# Mutating a nanobody against a Bacillaceae nucleotidyltransferase

The target is a nucleotidyltransferase from Bacillaceae.

Target sequence: MKNNSVQQPNLASSDRNDILAYLKHIIKDELKENACNVYLFGSWARNEEKRTSDIDIAIDSKNILSEKCWVEISERIEESYLPYRVDIINLSNTSEAIKEKVMKEGILWKD

Starting nanobody, numbered sequentially along the chain: QVQLVESGGGPVEAGGSLRLSCAASGRDSPYFDYAWFRQAPGKEREFLSVLPPFLNITSIADSVKGRFTMSRDPAKITVYLQMNGLKPEDTAVYYCAASNRVGGRLDTSESDYDDWGQGTQVTVSS

All structures and changes in binding described here are computed predictions, not measurements.

## Tyr31Pro

Q: Is Tyr31Pro likely to hurt the interaction with the target?

A: Yes, it likely hurts. The binder's Tyr31, in CDR1, packs against Ala21 and His25 on a target helix, while the mutant has no reliable pose. Proline removes the aromatic surface and restricts the backbone, and either could explain the loss. Tyr31 stays.

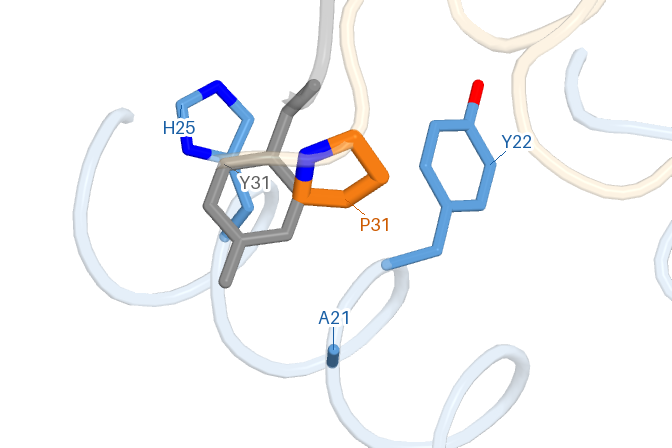
Tyr31Pro beside target Ala21, Tyr22 and His25, with the old side chain gray, the new one orange and target residues blue. Only one of the repeated predictions is pictured each time, with dashes for its possible hydrogen bonds; the discussion ignores those that don't recur across predictions.

## Ile57Thr

Q: Does Ile57Thr undermine what the best design so far does well?

A: No, it is predicted to build on it. Neither isoleucine nor the smaller, more polar threonine makes steady contact with the target from this CDR2 position, so the contacts do not explain the gain. Thr57 is carried forward.

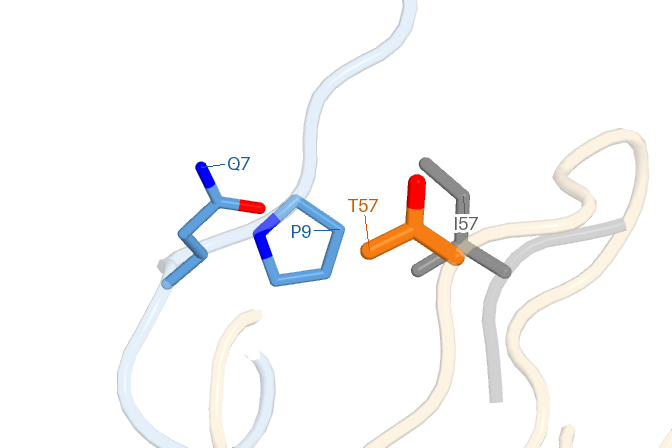
Ile57Thr with target Gln7 and Pro9.

## Tyr31Pro, Thr57Lys and Gly104Phe

Q: Up, down or flat: where do Tyr31Pro, Thr57Lys and Gly104Phe together send predicted binding?

A: Sharply down. In the best design so far, Tyr31 packs on target Ala21, Tyr22 and His25, Thr57 has no steady partner, and CDR3's Gly104 grazes target Gln8, Glu79 and Tyr81. The mutant cannot be placed with confidence. Tyr31Pro is unfavorable alone, but the shares of the added charge and bulk cannot be separated. All three are dropped.

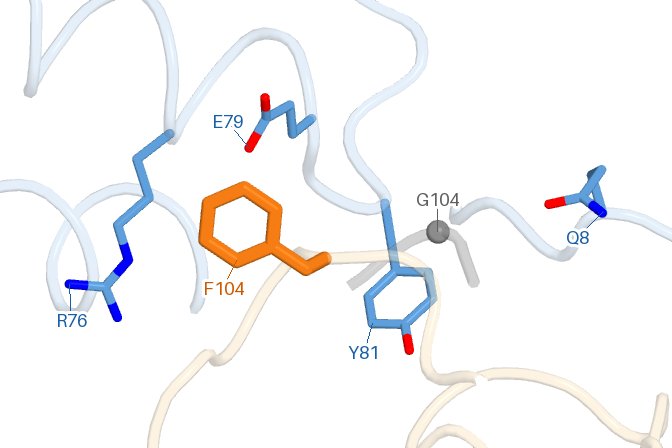
Gly104Phe laid onto the earlier pose, with target Gln8, Arg76, Glu79 and Tyr81.

## Gly104Arg

Q: Which is predicted to bind more tightly, the Gly104Arg mutant or the best design so far?

A: The best design so far. Where Gly104 only brushes the target, Arg104 makes a backbone-to-backbone hydrogen bond with target Glu79, which needs no side chain. The pose shifts, and the binder's Leu55 loses its packing on target Asn10. Accommodating arginine may cost more than the bond returns. Gly104 stays.

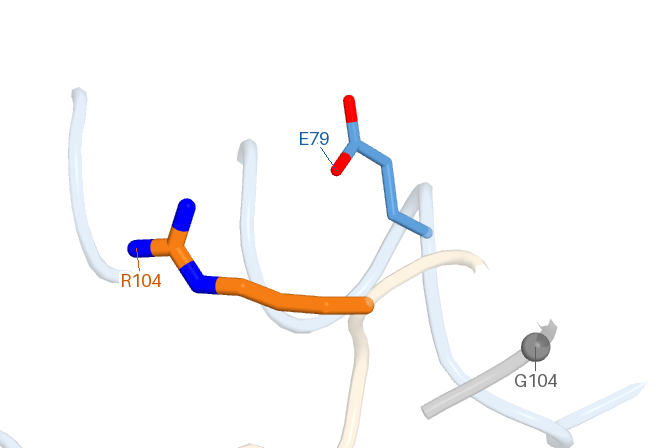
Gly104Arg and target Glu79, with the old binder laid onto the new pose.

## Asp107Pro

Q: Should I prioritize Asp107Pro when choosing which binders to make?

A: There is no particular reason to, as predicted binding is about the same. Asp107, in CDR3, has no steady target contact, and proline only grazes target Tyr81. This peripheral position seems to tolerate a lost charge and a stiffer backbone. The mutation is not adopted here.

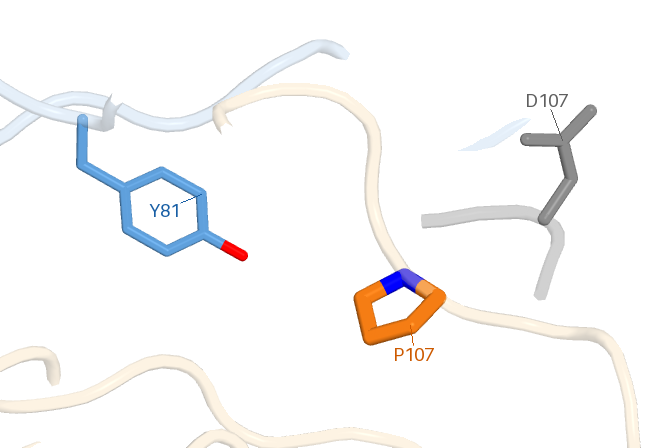
Asp107Pro and target Tyr81, with the old binder laid onto the new pose.

## Pro52Lys

Q: Would you expect Pro52Lys to hurt the interaction?

A: Yes, and badly. The binder's Pro52, in CDR2, packs on target Tyr81, and with lysine no dependable pose emerges. A compact, nonpolar ring probably suits the tyrosine better than a long, charged chain, and it may also hold CDR2 in shape. Pro52 stays.

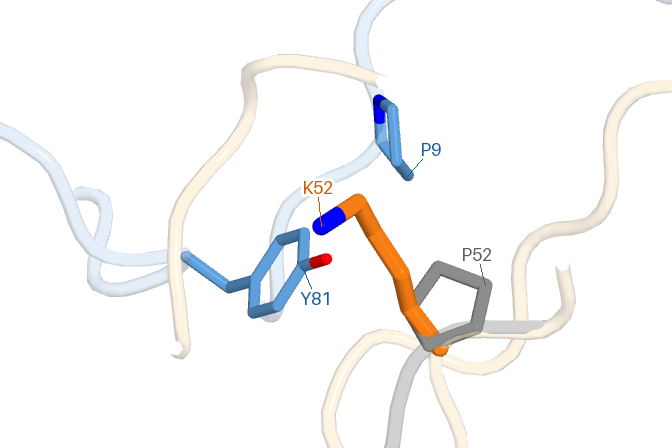
Pro52Lys laid onto the earlier pose, with target Pro9 and Tyr81.

## Tyr31Phe, Pro53Asn and Leu55Val

Q: Do Tyr31Phe, Pro53Asn and Leu55Val together undermine the best design so far?

A: Yes, they are predicted to undermine it severely. Beforehand, Tyr31 lies against the target helix, Pro53 packs on target Tyr22 and Tyr81, and Leu55 covers target Pro9, Asn10 and Leu11. The mutant's pose is uncertain. A polar residue at 53 and a shorter one at 55 could erode CDR2's nonpolar packing, but no mutation is isolated. The set is dropped.

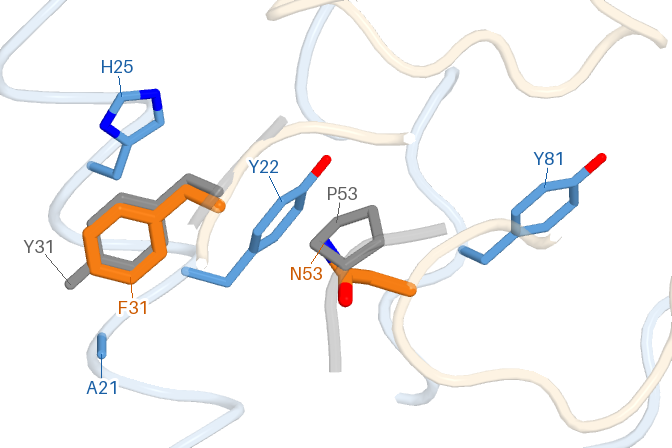
Tyr31Phe and Pro53Asn with target Ala21, Tyr22, His25 and Tyr81.

## Leu106Arg

Q: Does predicted binding go up, go down or stay flat with Leu106Arg?

A: It goes far down. CDR3's Leu106 packs on Pro9, in a loop near the target's N-terminus, and the arginine mutant finds no reliable pose. Proline offers a nonpolar surface and no counter-charge, which plausibly favors leucine. Leu106 stays.

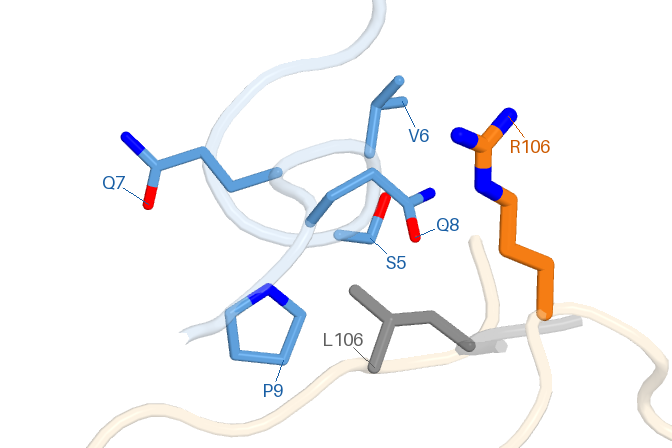
Leu106Arg laid onto the earlier pose, with target Ser5, Val6, Gln7, Gln8 and Pro9.

## Gly104Asp

Q: Compare the Gly104Asp mutant with the best design so far: which is expected to bind more tightly?

A: The best design so far, by a wide margin. Gly104's light contacts with target Gln8, Glu79 and Tyr81 give way to an unresolved pose. Aspartate might repel Glu79, but arginine is also unfavorable, so limited room or a need for glycine's flexibility is the more general inference. Gly104 stays.

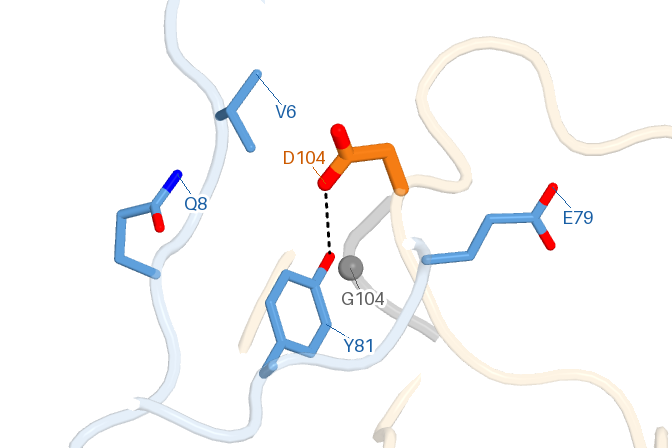
Gly104Asp with target Val6, Gln8, Glu79 and Tyr81.

## Tyr31Phe, Arg101Lys and Asp107Pro

Q: Should a binder with Tyr31Phe, Arg101Lys and Asp107Pro be a priority?

A: Yes, predicted binding rises. Phe31 keeps tyrosine's packing on target Ala21, Tyr22 and His25, suggesting that the hydroxyl is dispensable. In CDR3, Arg101 just brushes target Arg76, while Lys101 has no steady partner in this model. Pro107 gains a faint contact with target Tyr81, though it makes little difference alone. These contacts do not explain the gain, and no single mutation can claim it. All three are carried forward.

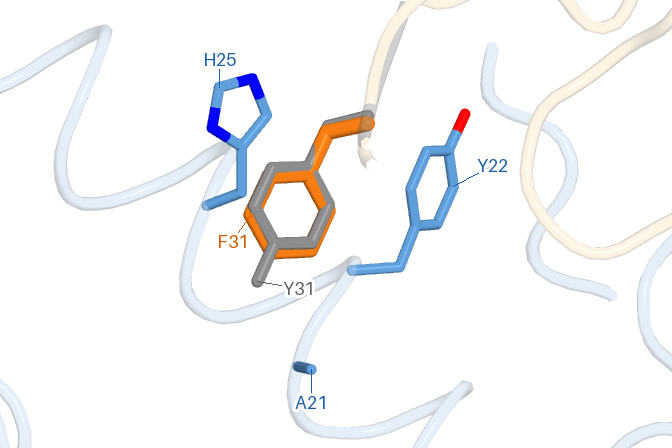
Tyr31Phe with target Ala21, Tyr22 and His25.

## Gly103Pro

Q: Is Gly103Pro likely to harm the interaction?

A: No, it should help. CDR3's Gly103 grazes target Glu79, Ser80 and Tyr81, and proline grazes only Glu79. Elsewhere, the binder's Val102 gains packing on that glutamate, while Gly104 loses a backbone hydrogen bond to it, which the preceding model shows. The binder's Leu55 leaves target Asn10, and its Asp28 comes near the like-charged target Asp29. With such mixed changes, the benefit may come from proline stiffening CDR3 in a useful shape. Pro103 is carried forward.

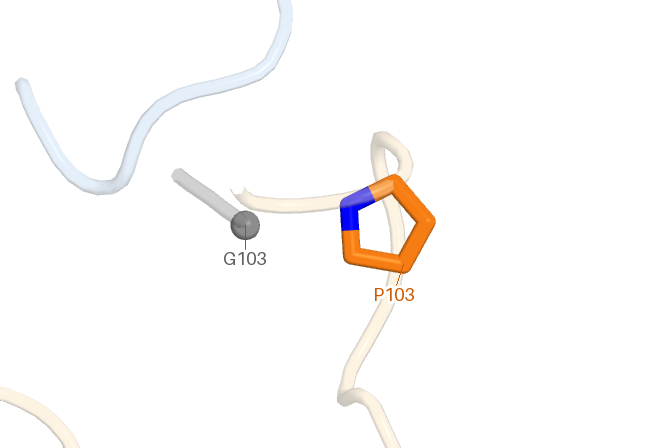
Gly103Pro, with the old binder laid onto the new pose and no target residue close enough to draw.

## Phe54Leu

Q: Does Phe54Leu undermine what the best design so far achieves?

A: Yes, predicted binding is much weaker. Both side chains at this CDR2 position pack on target Leu11, Asp18 and Tyr22, so a change of partners cannot explain it. The broad, flat ring may fill the space between them better than leucine does. Phe54 stays.

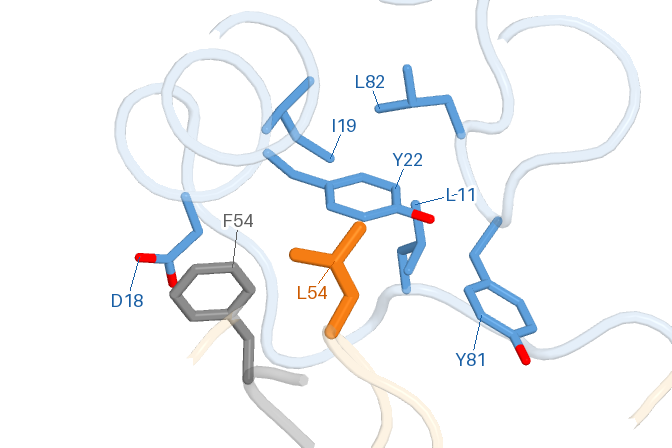
Phe54Leu with target Leu11, Asp18, Ile19, Tyr22, Tyr81 and Leu82.

## Asp33Asn, Pro52Gly and Phe54Trp

Q: Up, down or flat: what is predicted for Asp33Asn, Pro52Gly and Phe54Trp combined?

A: Steeply down. CDR1's Asp33 hydrogen-bonds to and packs on target Tyr81, Pro52 rests on the same ring, and Phe54 meets target Leu11, Asp18 and Tyr22. The mutant has no trustworthy pose. Asparagine could weaken the hydrogen bond, glycine could loosen the loop and tryptophan could crowd the site, but their effects are inseparable here. None is kept.

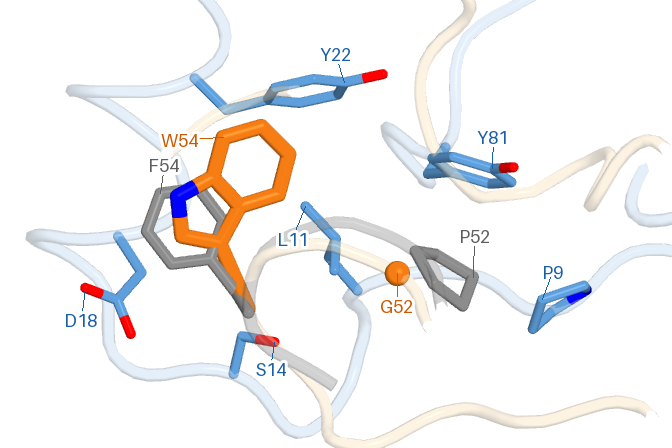
Phe54Trp and Pro52Gly laid onto the earlier pose, with target Pro9, Leu11, Ser14, Asp18, Tyr22 and Tyr81.

## Lys101Glu

Q: Which should bind more tightly, the Lys101Glu mutant or the best design so far?

A: The best design so far is predicted to be much tighter. In its model, Lys101 now forms a salt bridge with target Glu30 and packs on target Arg76 despite their like charges. The glutamate mutant cannot be placed reliably. Although an acid might seem to suit Arg76, the result suggests that complementing Glu30 matters more. Lys101 stays.

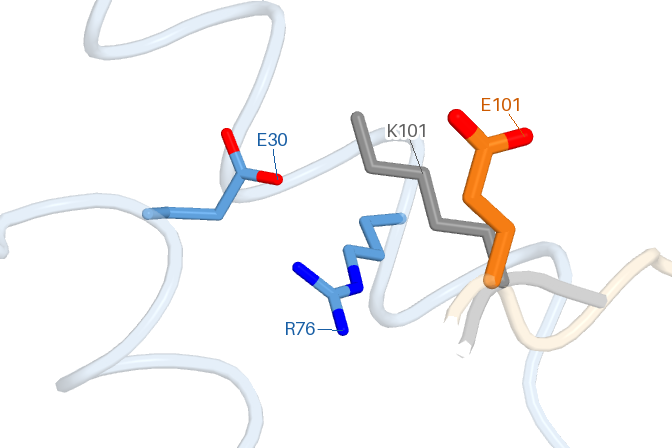
Lys101Glu laid onto the earlier pose, with target Glu30 and Arg76.

## Gly104Tyr

Q: Does Gly104Tyr deserve priority among the binders to make?

A: No, predicted binding falls sharply. Gly104 now skims target Gln8 and Glu79, and tyrosine leaves no convincing pose. Positive, negative and aromatic replacements all do worse, consistent with a tight space or a backbone shape that favors glycine. Gly104 stays.

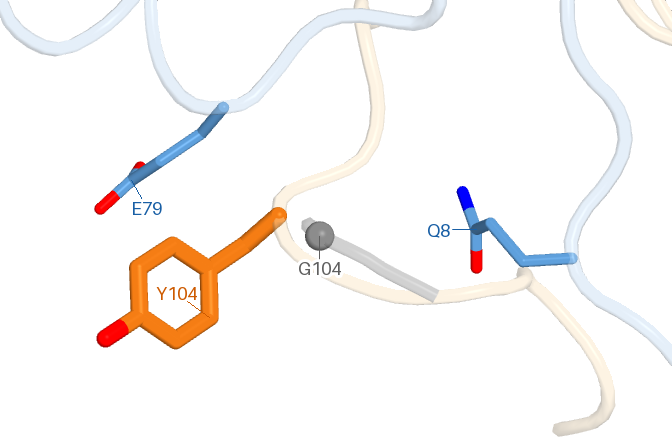
Gly104Tyr with target Gln8 and Glu79.

## Phe31Ile

Q: Could you tell me whether Phe31Ile is likely to hurt the interaction?

A: Yes, it likely hurts a great deal. Phe31 lies across target Ala21, Tyr22 and His25, whereas the isoleucine mutant's pose is unsettled. Tyrosine and phenylalanine both pack here, while proline and isoleucine both lower predicted binding. The helix thus seems to want a flat aromatic ring, beyond mere hydrophobicity. Phe31 stays.

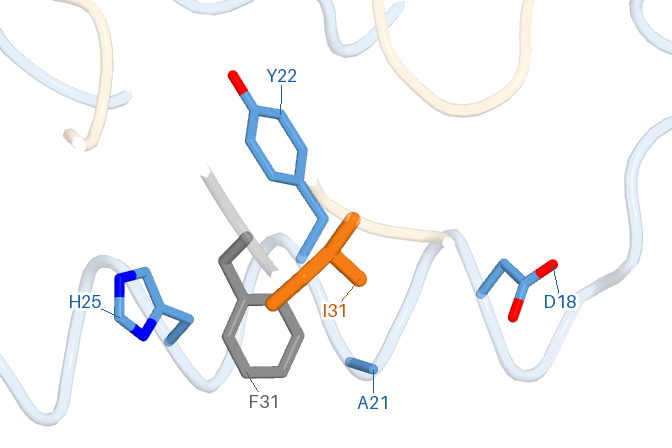
Phe31Ile with target Asp18, Ala21, Tyr22 and His25.

## Asp28Thr

Q: Does Asp28Thr undermine the strengths of the best design so far?

A: Yes, the predicted loss is large. CDR1's Asp28 packs on target His25 and sits near target Asp29, while threonine has no steady contact. The binder's Gly104 regains its backbone hydrogen bond with target Glu79, but Lys101 loses both its salt bridge to target Glu30 and its packing on target Arg76. Those losses apparently outweigh any relief from charge repulsion. Asp28 stays.

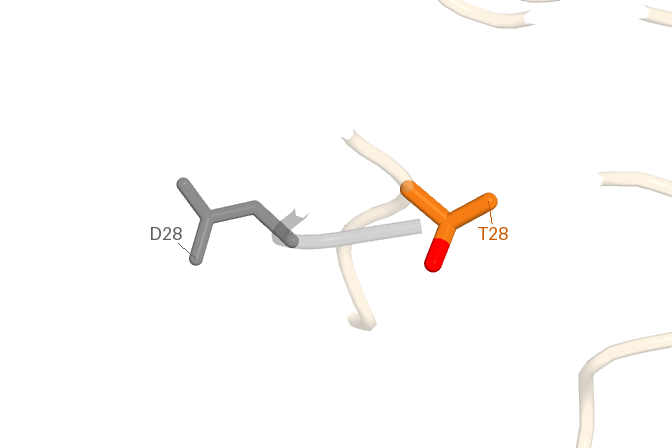
Asp28Thr, with the old binder laid onto the new pose and no target residue close enough to draw.

## What this target wants from a binder

The best design overall carries Tyr31Phe, Ile57Thr, Arg101Lys, Gly103Pro and Asp107Pro. It is predicted to bind far better than the starting nanobody, with a confidently modelled interface.

Final sequence: QVQLVESGGGPVEAGGSLRLSCAASGRDSPFFDYAWFRQAPGKEREFLSVLPPFLNTTSIADSVKGRFTMSRDPAKITVYLQMNGLKPEDTAVYYCAASNKVPGRLPTSESDYDDWGQGTQVTVSS

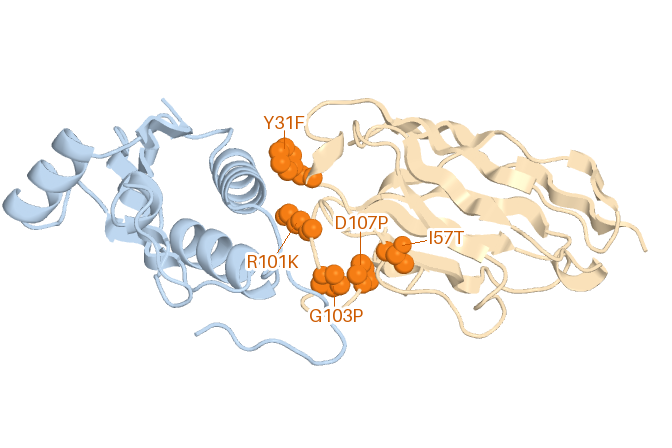
The final complex, with the target pale blue, the binder pale orange and side chains that differ from the start as orange spheres.

The predictions favor aromatic rings at binder positions 31 and 54, with Phe31 against target Ala21, Tyr22 and His25, and Phe54 against target Leu11, Asp18 and Tyr22. They favor compact or nonpolar side chains nearby: the binder's Pro52 and Pro53 on target Tyr81, and its Leu55 and Leu106 on target Pro9. The binder's Asp33 hydrogen-bonds to that same tyrosine. Positions 33, 53 and 55 change only in combinations, so their individual needs are less certain.

On the polar side, the models favor keeping Asp28 against target His25 and a positive residue at 101 near target Glu30. Three binder residues contribute without being tested: Asn100 hydrogen-bonds to target His25, Asp29 and Arg76, Val102 packs on target Glu79, Ser80 and Tyr81, and Arg105's backbone hydrogen-bonds to target Gln8. Thr57, Pro103 and Gly104 are favored despite little or no direct contact.

The predictions argue against aliphatic replacements for the two aromatic rings, long positive side chains at 52 or 106, an acid at 101, and charge or bulk at 104.